# Nanobody variants against a putative archaeal nucleotidyltransferase

The target was a putative nucleotidyltransferase from Archaea.

Target sequence: MNASGSKISLADERRERAVEEFVKRATQRYGNRIRSVTLFGSVARGAAGEESEIDILVVIDEEDFRLRRKLIGLSFDILLETGGDLSVKVLSDRDFQARKTHSFLRNVLAEGAKLA

Starting nanobody, numbered sequentially along the chain: EVQLVESGGGVVQPGGSLRLSCAASGFTSYFAPMAWYRQAAGIERELIASIDMVDNTNYVDSVKGRFTISRDNSENTMYLQMNSLRAEDTGLYYCARISLGRPGALYWGQGTLVTVSS

All structures and outcomes were computed predictions, with nothing measured in a laboratory.

## 1. G101->D

Following G101->D, the target was predicted to be bound far worse than by the starting nanobody, which remained the working design. G101, in CDR3, had hydrogen-bonded through its backbone to target R15, and the variant had no reliable placement. Aspartate may have crowded this spot or been repelled by nearby acidic residues.

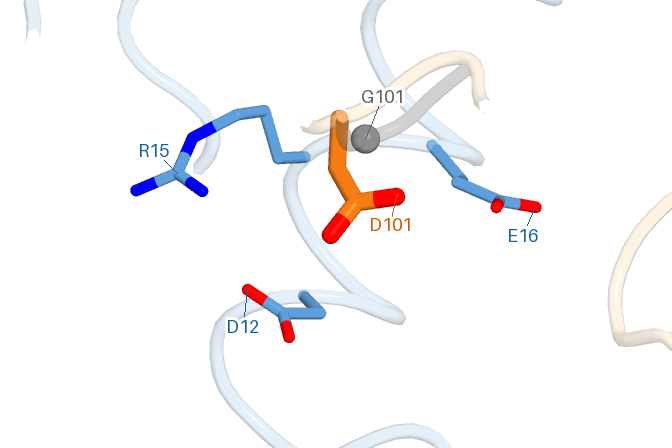
G101->D near target D12, R15 and E16, with the old residue gray, the new one orange and target residues blue. Here and below, any dashes link polar atoms that lie close in one sampled model; the text counts only contacts that most of the models share.

## 2. F31->R

F31->R sent predicted binding sharply down. In CDR1, F31 had rested against target E20 and K24, whereas the arginine variant could not be docked with confidence. Any attraction to E20 was perhaps outweighed by repulsion from K24 and lost nonpolar contact.

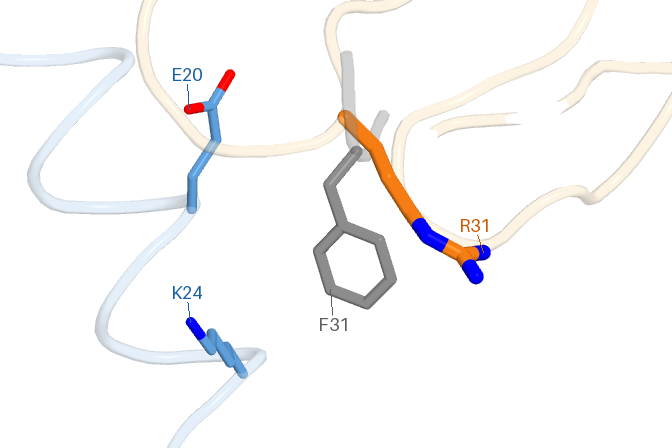
F31->R beside target E20 and K24.

## 3. L100->N + R102->Q

With the working design as the baseline, L100->N + R102->Q greatly lowered predicted affinity. In CDR3, L100 had nestled among target E16, V19, E20 and L115, while R102 formed a salt bridge with target D12. No dependable complex emerged, and losing either the hydrophobic side chain or the charge could have been responsible.

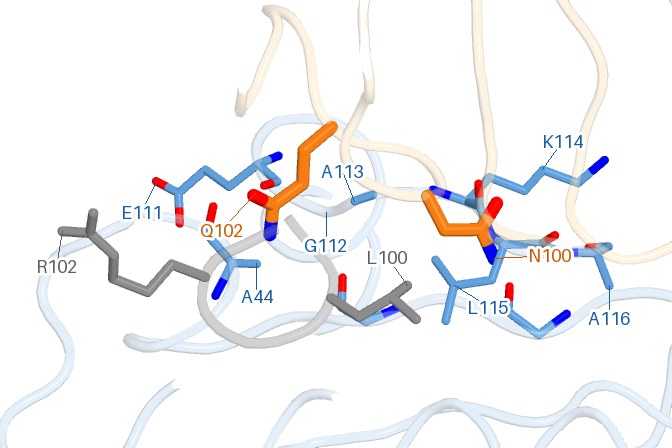
L100->N + R102->Q, overlaid on the earlier pose, with target L39, A44 and L115.

## 4. M53->V + L100->K

M53->V + L100->K, applied to this binder, yielded a much looser predicted binder with an uncertain position. M53, in CDR2, had contacted target V23 and L115 and shared a backbone hydrogen bond with the latter. Shortening it while putting a charge at binder position 100 plausibly disrupted the hydrophobic patch they shared, although the effects were not separated.

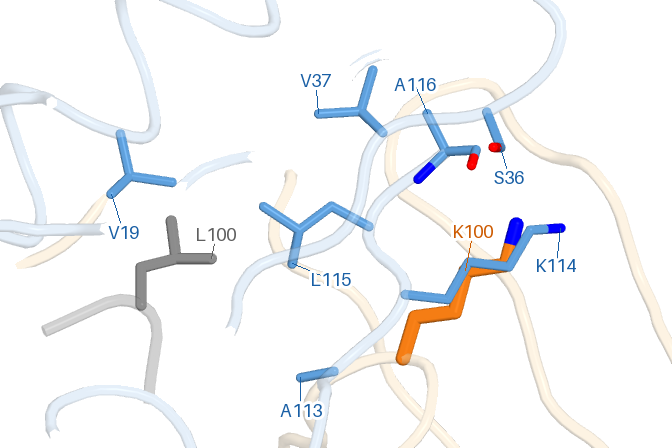
L100->K, overlaid on the earlier pose, with target V19, V37 and L115.

## 5. M53->I + L106->Y

In the event of M53->I + L106->Y, affinity was expected to decrease. Binder M53 had lain against target V23 and L115, and the backbone of CDR3 residue L106 had bonded to target N2. Branched isoleucine may have fitted less well than flexible methionine, but without a trustworthy pose or single replacements, the cause stayed open.

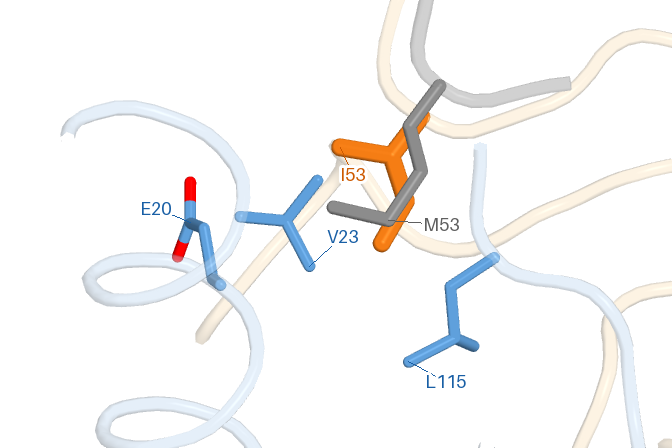
M53->I beside target E20, V23 and L115.

## 6. Y107->L

Following Y107->L, the target was predicted to be bound far worse than by the working design. Y107, at the end of CDR3, had leaned on N2 and I8 in the target's N-terminal tail. The variant lacked a convincing pose, suggesting that the broad ring supported this tail better than leucine could.

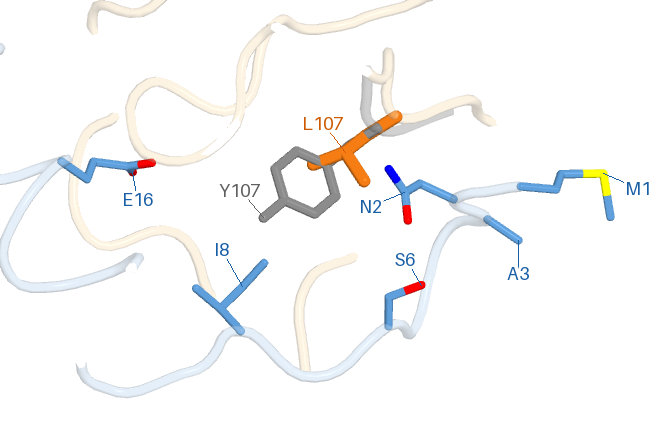
Y107->L with target N2, S6 and I8.

## 7. I98->L + A105->Y

With I98->L + A105->Y, predicted binding went up, and both CDR3 replacements entered the working design. I98 had only grazed target A113 and K114, whereas L98 packed against A113. Binder position 105 exchanged a marginal contact with target N2 for one with S6.

Elsewhere, binder D52 lost its packing against target A116, and binder W108 its backbone bond to target N2. A better-seated loop was one possible explanation, but neither replacement could be credited alone.

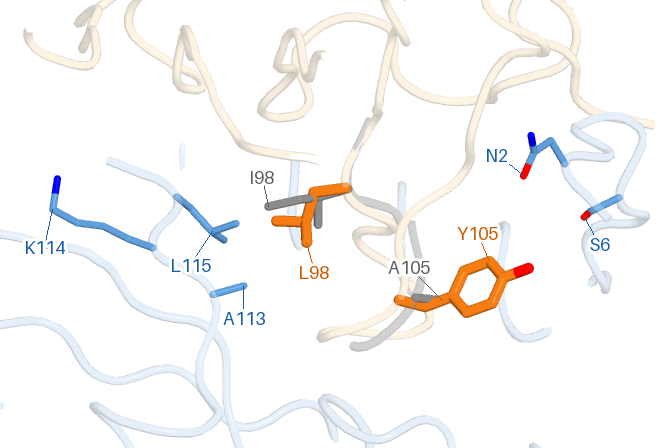
I98->L + A105->Y with target N2, S6, A113 and K114.

## 8. G101->E

Relative to the working design, G101->E greatly lowered predicted affinity. The binder's glycine had offered a backbone hydrogen bond to target R15, and the variant found no clear binding position. As with aspartate, added bulk or negative charge could have interfered.

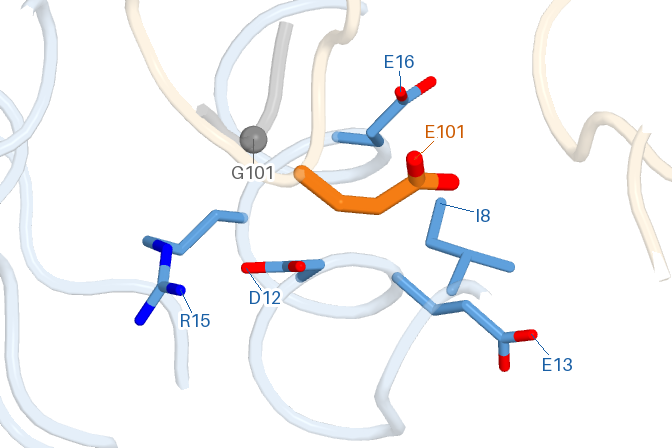
G101->E, overlaid on the earlier pose, with target D12, R15 and E16.

## 9. Y30->S + M53->I

Y30->S + M53->I yielded a much looser predicted binder, with no well-defined complex. Y30, in CDR1, had made no persistent target contact, while binder M53 had engaged target V23 and L115. This second setback involving isoleucine cast suspicion on it, though Y30 might have helped shape its own loop.

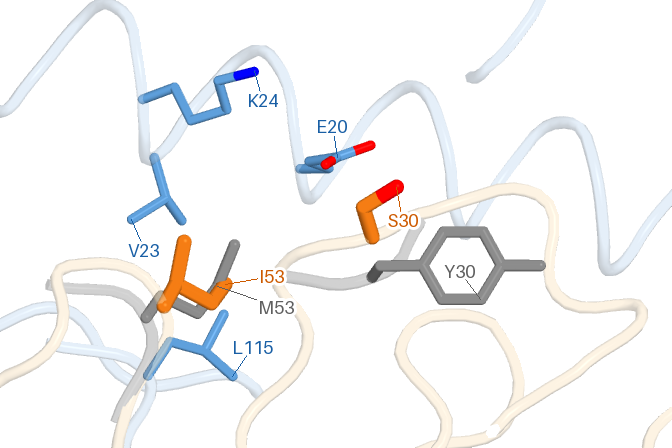
Y30->S + M53->I with target E20, V23, K24 and L115.

## 10. R97->I

With R97->I, affinity was expected to decrease. R97, at the base of CDR3, had formed a salt bridge with target E16, whereas isoleucine made no lasting contact. Binder L100 also lost its backbone bond to E16, although binder P103 gained contact with target F40. The positive charge probably helped secure the loop against the acidic helix.

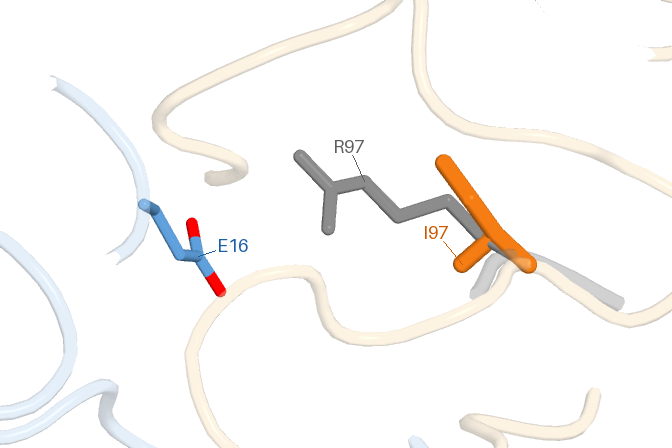
R97->I beside target E16.

## 11. P33->Y

Following P33->Y, the target was predicted to be bound far worse than by the working design. P33, in CDR1, had sat against target L115, and the variant could not be placed reliably. Tyrosine may have been too large, or the loop may have needed proline's rigidity.

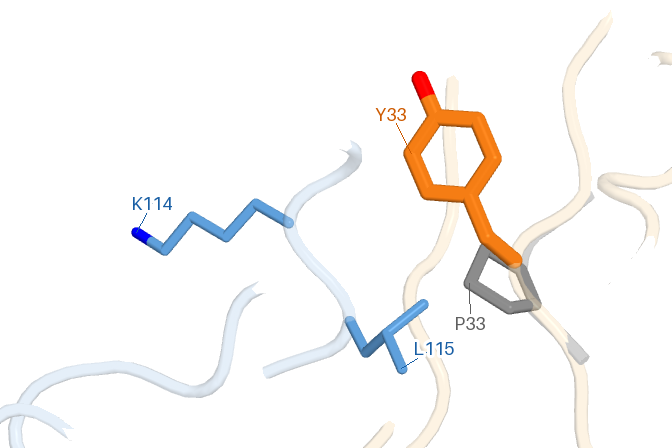
P33->Y beside target K114 and L115.

## 12. L100->F

On L100->F, predicted binding went down. Phenylalanine kept the binder leucine's backbone bond to target E16 and its packing against E16, V19 and E20, and also reached target L115. The contacts did not explain the decline, though the rigid ring may have fitted less comfortably.

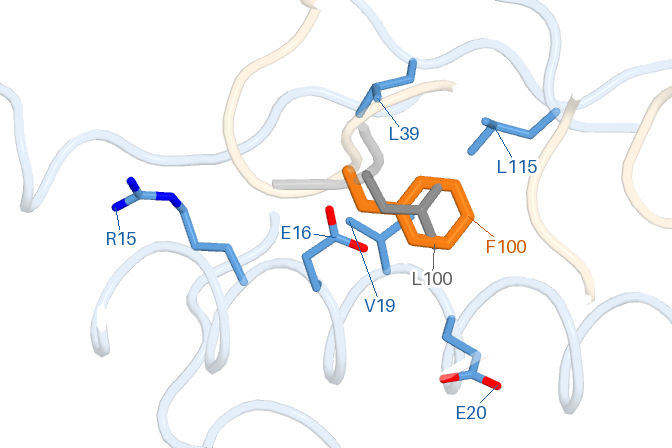
L100->F among target E16, V19, E20 and L115.

## 13. L100->N

With the working design as the baseline, L100->N greatly lowered predicted affinity. Binder L100 had fitted against target E16, V19 and E20, while asparagine left the pose unresolved. Together with the phenylalanine result, this suggested a need for both nonpolar character and leucine's shape.

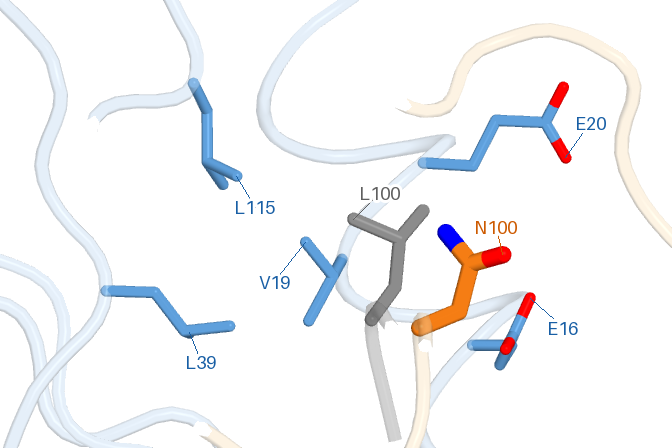
L100->N, overlaid on the earlier pose, with target E16, V19 and E20.

## 14. G101->Q

G101->Q, applied to this binder, yielded far looser predicted binding. The glycine backbone had bonded to target R15, and again no credible pose followed its replacement. Because glutamine is neutral, charge alone could not explain all three results here. Limited space or a backbone shape favoring glycine was more likely.

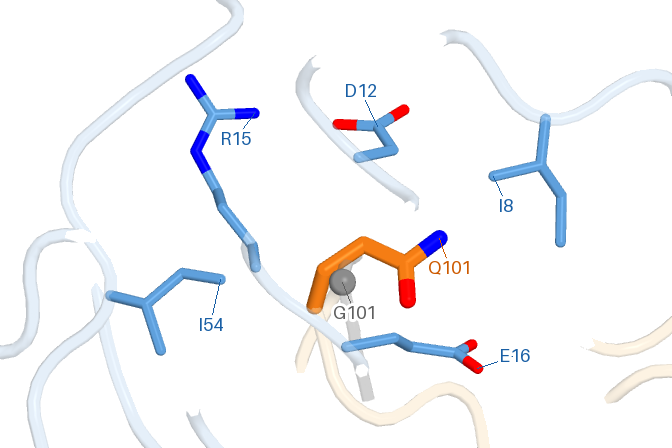
G101->Q near target D12, R15 and E16.

## 15. V54->T

In the event of V54->T, affinity was expected to stay about the same, and the replacement was not kept. V54, in CDR2, had touched target T27 and A116. Threonine retained only T27, while binder E1 gained contact with target S6. The position appeared to tolerate a polar group of similar size.

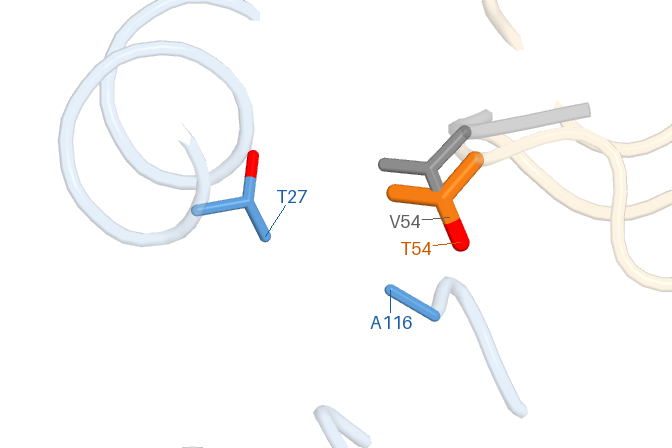
V54->T beside target T27 and A116.

## 16. P103->N

Following P103->N, the target was predicted to be bound worse than by the working design. P103, in CDR3, had covered target L39, V43 and A44. Asparagine instead contacted target L39 and F40 and hydrogen-bonded to the G41 backbone. Binder D52 gained a salt bridge to target K114, while binder V54 lost target T27. The new polar bonds apparently did not compensate for proline's rigid, nonpolar ring.

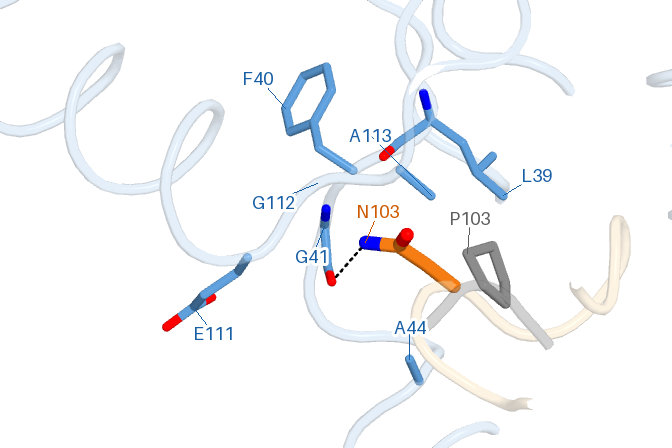
P103->N with target L39, F40, G41 and A44.

## 17. D52->E

With D52->E, predicted binding stayed roughly level, and the working design kept aspartate. D52, in CDR2, had only brushed target K114, L115 and A116. The longer glutamate formed a salt bridge with K114, and binder P103 gained contact with target F40. The cost of shedding water may have offset the new attraction.

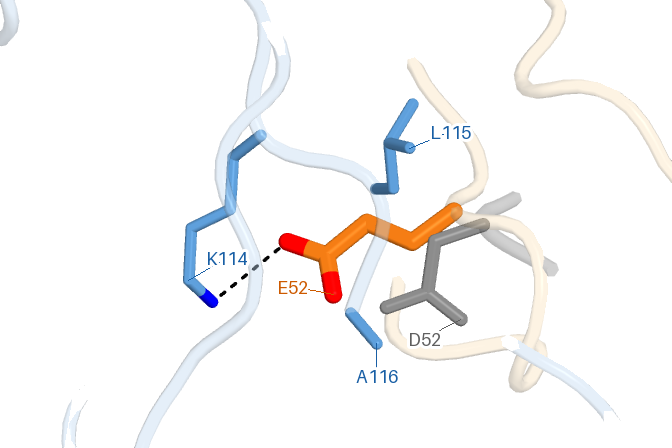
D52->E beside target K114, L115 and A116.

## 18. F31->I

Against the working design, F31->I raised predicted affinity and was carried forward. By this stage, binder F31 only skimmed target E20 and K24. With isoleucine, the backbones of binder I31 and Y30 hydrogen-bonded to target E20, and binder S29 gained packing and a hydrogen bond with target E16, although binder P103 lost target V43. The smaller nonpolar side chain probably let CDR1 settle closer to the helix.

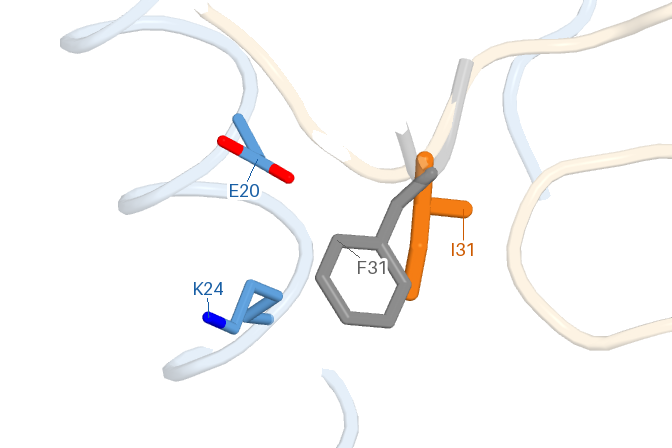
F31->I beside target E20 and K24.

## 19. L98->N

L98->N, applied to this binder, yielded a tighter predicted binder, which became the working design. In CDR3, L98 had packed against target A113, which asparagine scarcely reached, and binder G101 lost a backbone bond to target E16. These changes did not account for the gain.

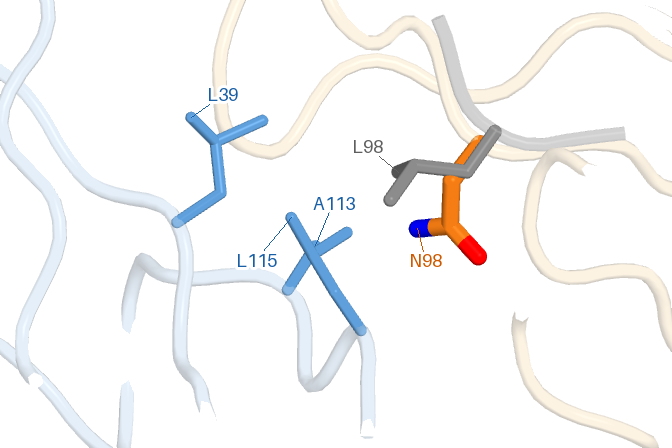
L98->N with target L39, A113 and L115.

## The best design and the target's preferences

The best design carried F31->I + I98->N + A105->Y. Its predicted binding was far better than that of the starting nanobody, and its interface was modelled with moderate confidence.

Final sequence: EVQLVESGGGVVQPGGSLRLSCAASGFTSYIAPMAWYRQAAGIERELIASIDMVDNTNYVDSVKGRFTISRDNSENTMYLQMNSLRAEDTGLYYCARNSLGRPGYLYWGQGTLVTVSS

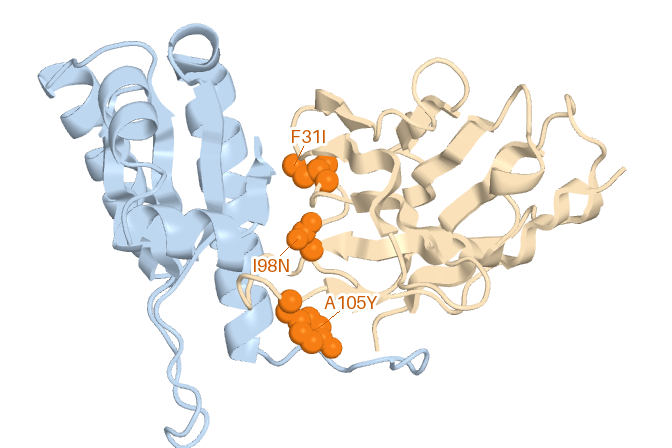
The final complex, with the target pale blue, the binder pale orange and side chains differing from the start as orange spheres.

The predictions favored a CDR3 with positive R97 opposite target E16, aliphatic L100 against target V19, glycine at 101 beside target R15, proline at 103 on target L39, and aromatic Y107 against the target's tail. In CDR1, they favored isoleucine at 31 and compact P33 on target L115. Binder M53, on target V23 and L115, and binder R102, by target D12, also seemed worth keeping, though they were changed only in pairs, as was position 105. Binder positions 52 and 54 tolerated conservative replacements, and 98 did best with asparagine.

The predictions argued against acidic or bulky side chains at binder position 101, polar or aromatic ones at 100, arginine at 31, a large ring at 33 and loss of the charge at 97.